# Reshaping an antibody Fv against a DUF4325 domain

A glutamate near the end of a helix sat at the heart of this site, beside a lysine and a short loop. The target was a DUF4325 domain-containing protein from Neisseriales, possibly just one domain of it, and the binder was an antibody Fv. All structures and binding effects described here were computed, not measured in a laboratory.

Target sequence: MVTISVASKVKEAYTYENGRTVFNAINNEFEKGNDVELSFDGFTVIPSSFANGCFVVLLEKYGFDRIKQNLKIIHSTKQINQMIKSRLEFENVRINQM

Starting Fv: VH: QVQLQESGPGLVAPSQSLSITCTVSGFSLTLYSVNWVRQPPGKGLEWLGMIFTDGDSSYNSALKSRLSISKDNSKSQVFLKMNSLHTDDTARYYCARSFNRAFDYWGQGTTLTVSS VL: DIVLTQSPASLSASVGETVTITCRASGNINGKLAWYQQKQGKSPQLLVYYASKLADGVPSRFSGSGSGTQYSLKINSLQPEDFGSYYCQHHKSGTITFGGGTKLEIK

Co-folded model of the target and the binder:
């Protein structure tokens, strides 16, 4: 289990590109054979654009079950957790209907 | 369609250097890591190293001093360089895409012969 | 580093038989094991990942199992196309390890 701080990778957790930077850090650890603990310390909210660039891209590559097993969110807020959950659930339904 | 294809020199003299290129299609090098694996004639598989999505690399510790892996994301190419070749480096060289701690797509491989 | 030991090194069997190939890890790998098939003159092909998950397009007569340090690949009702070499593989902390291989030959 490797801990990644969002604040150590991006100054703001706002844009799609900010999300992709964090996605790359998570994906790199997954490809090294590590599970990831992602810390949102320093952030209270994220928009859907960030969640799309980070978590939806992870879902498209690994699927929902892999994310649940290998990614843990810590030092988070209710808003952040709900944004991640709603974006993943929406996209998971869409992908599985295809 | 996901494809990987290796191209290399075929025959190289001892003490010289190897350069092999892996050209990929059907996926982005910003999303997937690529591995290099070799197989000497009649023998098993040996992992050489990999390049990650961010450009960092990891190497087989026994070969690390002689290996360099790099890539060009815009050209969809991954490069393997190996220095100080000896006849024991004769093998078929593959590139392979990472997925879920395994390699889901492989190139056909290219043969390297190290001979005087 | 983890060492993977495959057994047997070589195995003869007839079409229609069921065979089992084993892979033993030198330490606990927590189900993080893949299996590959390599037909003579061809590239390896992924059969199983995470010990028991079949890769896309792999026939259901292949199954993987195991935990801890001991893992198996089972092939039910062998077909002519199943003869070849089989390798197990583990990935830990940026390092990849292959087993020595098992050659499955027609009897």
């Amino acid at each position: 289990m490797v801990t990644i701080s969002v604040a150590s990778k991006v100054k703001e957790a706002y844009t799609y590109e900010n999300g992709r930077t964090v996605f790359n850090a998570i994906n790199n650890e997954f490809e090294k054979g590590n599970d990831v603990e992602l810390s949102f310390d320093g952030f209270t909210v994220i928009p859907s654009s960030f969640a799309n660039g980070c978590f939806v891209v992870l879902l498209e590559k690994y699927g929902f079950d892999r994310i649940k097993q290998n990614l843990k969110i810590i030092h988070s807020t209710k808003q952040i957790n709900q944004m991640i959950k709603s974006r993943l659930e929406f996209e998971n339904v869409r992908i599985n209907q295809m | 369609q996901v494809q990987l294809q290796e191209s290399g020199p075929g025959l190289v003299a001892p003490s010289q250097s190897l350069s092999i290129t892996c050209t990929v299609s059907g996926f982005s090098l910003t999303l997937y890591s690529v591995n290099w694996v070799r197989q000497p004639p009649g023998k098993g598989l040996e992992w050489l190293g990999m390049i990650f999505t961010d450009g960092d690399s990891s190497y087989n510790s026994a070969l690390k001093s002689r290996l360099s892996i790099s890539k060009d994301n815009s050209k969809s190419q991954v490069f393997l360089k190996m220095n100080s070749l000896h006849t024991d480096d004769t093998a078929r060289y593959y590139c392979a895409r990472s997925f879920n701690r395994a390699f889901d797509y492989w190139g056909q491989g290219t043969t390297l012969t190290v001979s005087s | 580093d983890i060492v993977l030991t495959q057994s047997p090194a070589s195995l003869s069997a007839s079409v229609g038989e069921t065979v089992t190939i084993t892979c033993r890890a030198s330490g606990n790998i927590n189900g993080k094991l893949a299996w590959y098939q390599q037909k003579q003159g061809k590239s390896p092909q992924l059969l199983v990942y995470y010990a028991s998950k079949l890769a896309d397009g792999v026939p259901s007569r292949f199954s993987g199992s195991g935990s801890g340090t001991q893992y198996s690949l089972k092939i039910n009702s062998l077909q002519p196309e199943d003869f070849g070499s089989y390798y197990c593989q583990h990935h830990k902390s940026g390092t990849i390890t292959f087993g020595g291989g098992t050659k499955l030959e027609i009897k």

Residues are numbered sequentially along each chain, not by an antibody scheme, and binder residues are marked heavy or light. Each step mutated the working design, the best one so far, and was compared with it.

## 1. Heavy S98H + light G94I

Heavy S98, in CDR-H3, grazed target E31, while light G94, in CDR-L3, shared a backbone hydrogen bond with target K32. If tested, the pair was expected to come out behind the working design, and it was dropped. No reliable pose emerged. Either larger side chain may have crowded the interface.

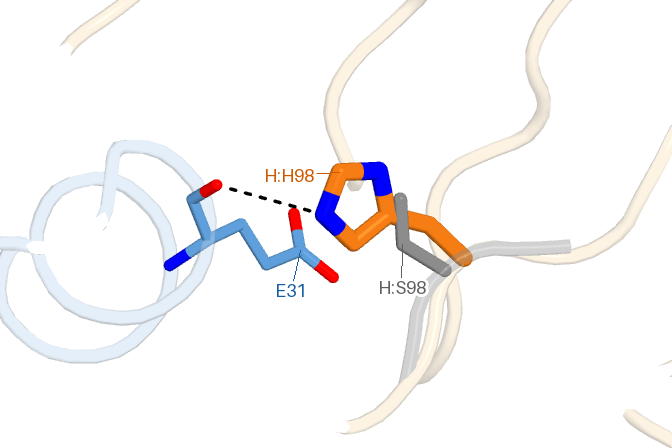
Heavy S98H near target E31, with the old side chain gray, the new one orange and the target blue. The close-ups each come from a single predicted structure, whose polar contacts are dashed; the discussion ignores those that don't recur across predictions.

## 2. Heavy R101D + light H91L

Heavy R101, in CDR-H3, contacted target G33 and formed a salt bridge with target D35, but lay near the positive target R66. Light H91, in CDR-L3, rested against target E31 and K32 and hydrogen-bonded to the E31 backbone. With both mutations in place, the binder was predicted to outperform the working design, and both were kept.

Heavy D101 only brushed the target, light L91 lay against target K32 and G33, and heavy D54 gained a hydrogen bond to target N28. Relief of charge repulsion may have outweighed the lost salt bridge, though neither mutation was tested alone.

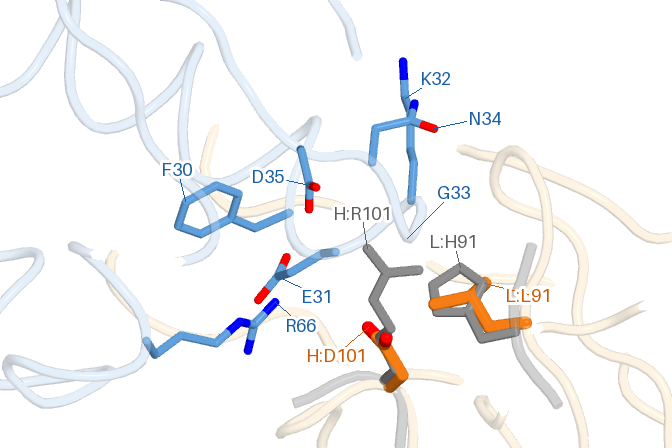
Light H91L and heavy R101D beside target F30 through D35 and R66.

## 3. Light L91F

Light L91 lay against target K32 and G33. With phenylalanine there, predicted binding stayed about level, so leucine remained. The ring also reached target E31, and heavy D54 gained a salt bridge to target K32, but light K32 and S93 lost hydrogen bonds to the target backbone. Gains and losses plausibly cancelled.

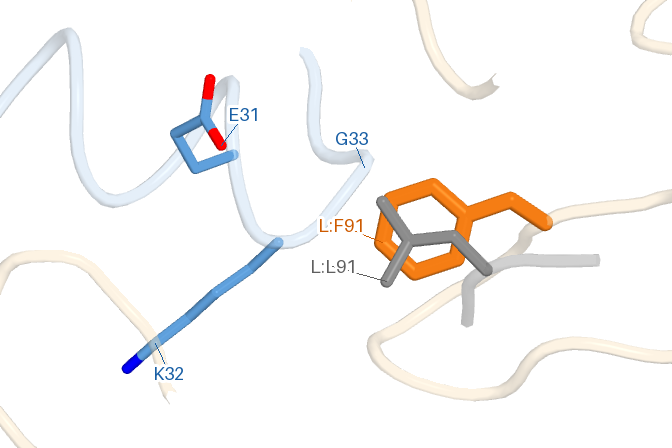
Light L91F with target E31, K32 and G33.

## 4. Light K92S

Light K92, in CDR-L3, made only glancing contact with target K32. The serine variant was expected to fall behind the working design and was set aside. Serine made no lasting contact with the target, a small change that did not explain the decline.

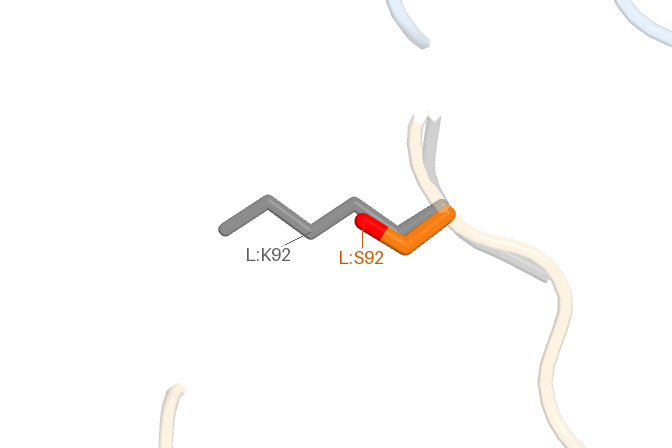
Light K92S, with the old binder laid onto the new pose and no target residue close enough to draw.

## 5. Heavy F52H + light S93N

Heavy F52, in CDR-H2, leaned on target N28, E31 and K32. Light S93, in CDR-L3, shared a backbone hydrogen bond with target K32. Carrying both mutations, the binder far outperformed the working design in the predictions and replaced it.

Light N93 kept that bond and added packing and hydrogen bonds with target N34. Heavy H52 touched only target K32, while the backbones of heavy T53 and D54 now bonded to target N28. The smaller ring may have let CDR-H2 settle closer, but the credit could not be divided.

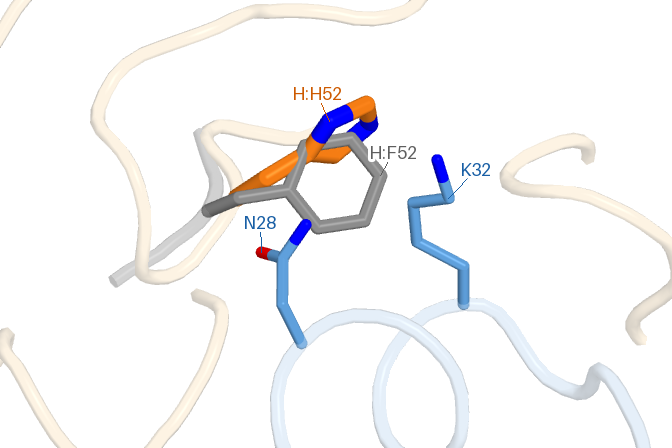
Heavy F52H near target N28 and K32, with the old binder laid onto the new pose.

## 6. Light Y50P

Light Y50, in CDR-L2, lay against target R66 and hydrogen-bonded to it. Predicted binding deteriorated sharply with proline, so tyrosine stayed. Proline held no steady target contact. It offered neither an aromatic face nor a hydroxyl for the arginine, and may also have distorted the loop.

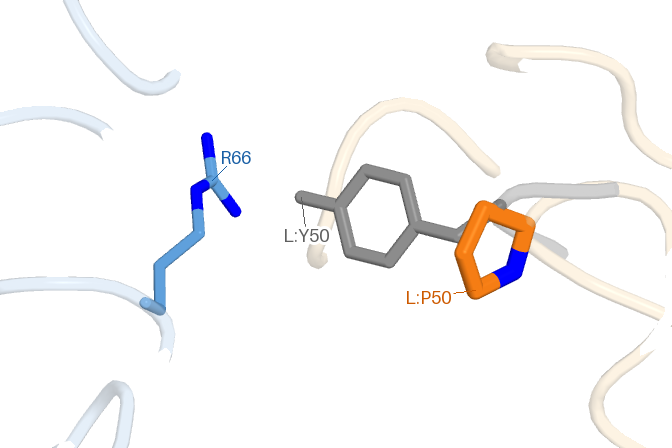
Light Y50P and target R66.

## 7. Heavy D54E + light L91R

Heavy D54 gripped target N28 through backbone and side chain, and light L91 covered target K32 and G33. This pair was expected to finish far behind the working design and was discarded.

Heavy E54 lost the side-chain hydrogen bond. Light R91 traded its packing for a bond to the target E31 backbone, and light N93 lost bonds to target K32 and N34. An overlong acid, a positive charge near the target lysine, or both could have been responsible.

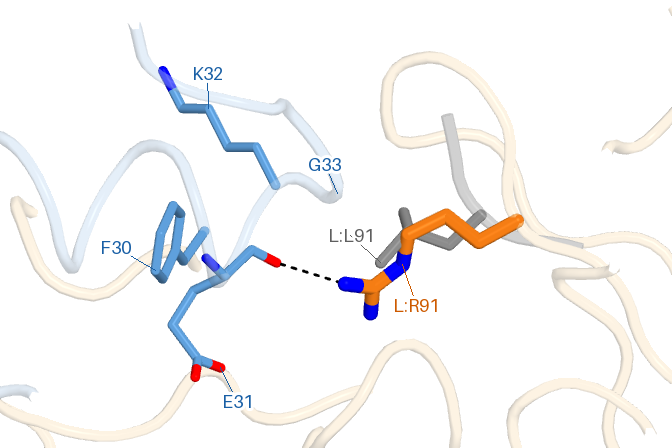
Light L91R beside target F30, E31, K32 and G33.

## 8. Heavy M50R

Heavy M50, in CDR-H2, just reached target E31. With arginine in place, the modelled binder badly underperformed the working design, and methionine was retained. Arginine bonded to the target E31 backbone, but heavy T53 and D54 lost hydrogen bonds to target N28. Fitting in the long, charged side chain probably displaced the loop.

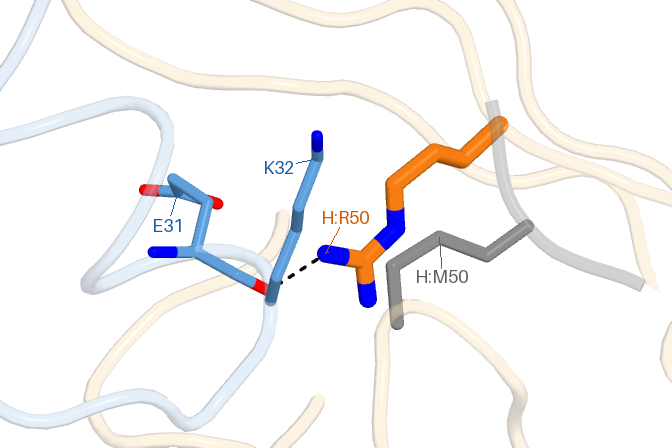
Heavy M50R near target E31 and K32.

## 9. Heavy L31D

Heavy L31, in CDR-H1, rested on target F23, and its backbone bonded to target N27 and K61. Predicted binding worsened with aspartate, which was not kept. Of those contacts, only the bond to target K61 survived. A short, charged side chain was probably a poor partner for the hydrophobic ring of target F23.

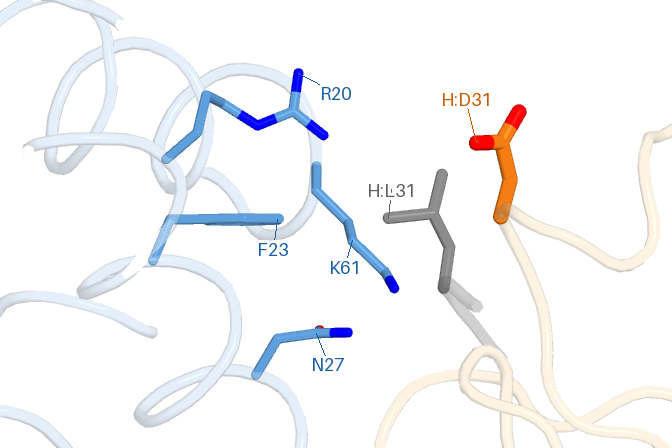
Heavy L31D with target R20, F23, N27 and K61.

## 10. Heavy L31F + heavy T53S

Heavy L31 still rested on target F23, while heavy T53 hydrogen-bonded to target N28 and touched target E31. The double mutant was expected to trail the working design and was dropped.

Heavy F31 spread across target F23, V57 and K61 but lost the backbone bond to target N27. Heavy S53 switched its bonds from target N28 to N27 and E31. The wider hydrophobic contact apparently did not offset the rearrangement, which either mutation could have caused.

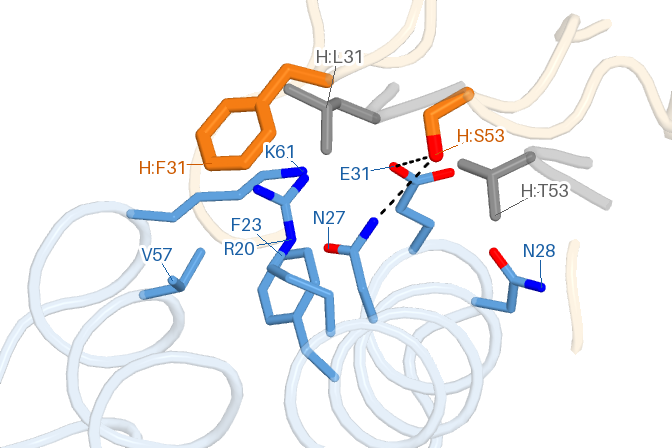
Heavy L31F and T53S among target F23, N27, N28, E31, V57 and K61.

## 11. Heavy F99W + light N93L

Heavy F99, in CDR-H3, nestled against target K61 and Y62, and light N93 engaged target K32 and N34. With both replaced, the binder was predicted to fall far short of the working design, which stood.

Heavy W99 merely skimmed target K61. Light L93, lacking an amide, kept only the backbone bond to target K32, and CDR-H2 lost backbone bonds to target N28. Any of these losses could have contributed.

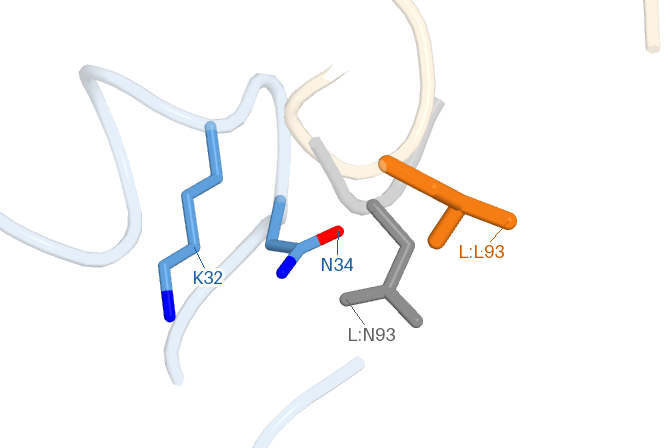
Light N93L beside target K32 and N34.

## 12. Heavy S98N

Heavy S98 still only grazed target E31. Predicted binding improved with asparagine, and the mutation joined the working design. Heavy N98 hydrogen-bonded to both the backbone and side chain of target E31, and heavy S33 gained similar bonds. The amide seemed to supply the reach that serine lacked, with less bulk than the histidine of step 1.

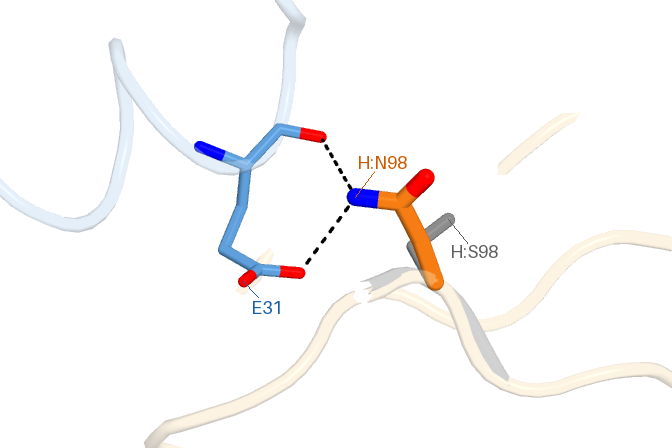
Heavy S98N and target E31.

## 13. Heavy Y32H

Heavy Y32, in CDR-H1, lay against target K61. The histidine variant was expected to come out about level with the working design, so tyrosine stayed. Histidine only brushed target E31 and K61, and heavy N98 lost its bond to the target E31 backbone. These losses apparently cost little.

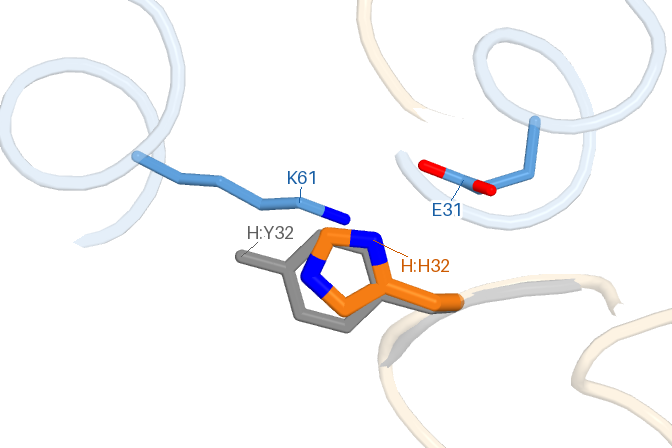
Heavy Y32H near target E31 and K61.

## 14. Heavy Y32R

Heavy Y32 again started out against target K61. With arginine there, the modelled binder underperformed the working design, and the mutation was dropped.

Arginine formed a salt bridge with target E31 but brought positive charge close to target K61. Heavy N98 lost the same bond as with histidine, and heavy F99 also came away from target K61 and Y62. Repulsion and this lost packing were the likelier causes.

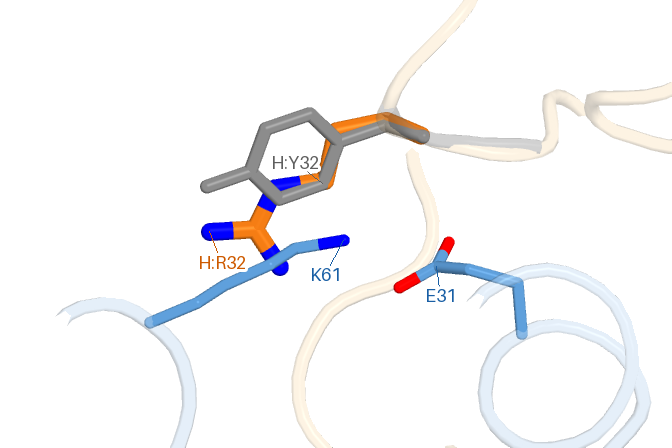
Heavy Y32R with target E31 and K61.

## 15. Light L91W

Light L91 still covered target K32 and G33. Predicted binding deteriorated steeply with tryptophan, so leucine was kept. Tryptophan touched the same residues as phenylalanine had, and heavy D54 again paired with target K32. This time, however, heavy T53 and D54 lost hydrogen bonds to target N28, suggesting that the larger ring shifted the Fv.

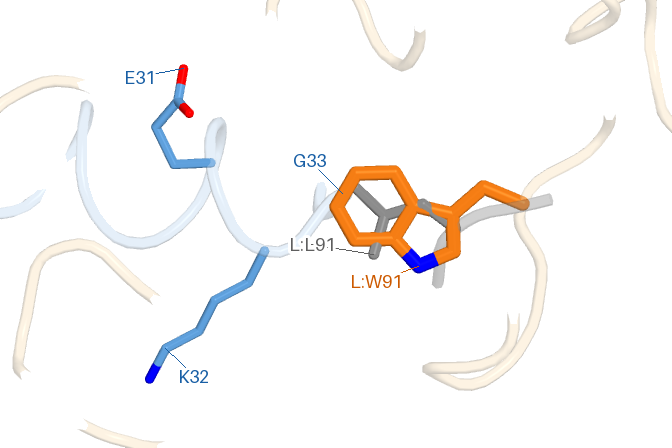
Light L91W with target E31, K32 and G33.

## The final design

The best design came from step 12 and carried heavy F52H + S98N + R101D and light H91L + S93N. It was predicted to bind far better than the starting Fv, with a confidently modelled interface.

Final Fv: VH: QVQLQESGPGLVAPSQSLSITCTVSGFSLTLYSVNWVRQPPGKGLEWLGMIHTDGDSSYNSALKSRLSISKDNSKSQVFLKMNSLHTDDTARYYCARNFNDAFDYWGQGTTLTVSS VL: DIVLTQSPASLSASVGETVTITCRASGNINGKLAWYQQKQGKSPQLLVYYASKLADGVPSRFSGSGSGTQYSLKINSLQPEDFGSYYCQHLKNGTITFGGGTKLEIK

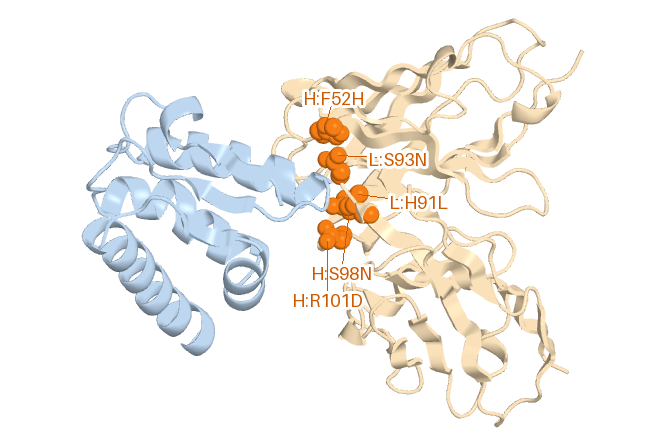
The final complex, with the target pale blue, the binder pale orange and the side chains that differ from the start as orange spheres.

## What this target wants

The predictions favored compact polar side chains along the helix end and loop. Heavy S33 and N98 bonded to target E31, heavy T53 and D54 to target N28, and light N93 to target N34, while the CDR-L3 backbone paired with target K32. Heavy H52 and a medium-sized hydrophobic residue at light 91 packed around that lysine.

Around this core, the models favored leucine at heavy 31 for target F23 and tyrosine at light 50 for target R66. Heavy F99 covered target K61 and Y62, heavy 32 accepted tyrosine or histidine, and lysine was preferred to serine at light 92.

The predictions disfavored arginine at heavy 32 and 50, aspartate at heavy 31, proline at light 50 and tryptophan at light 91. Arginine at heavy 101 or light 91 also looked unfavorable, though only in paired changes. A new salt bridge or wider packing did not ensure better predicted binding, especially when it came at the cost of hydrogen bonds to target N28.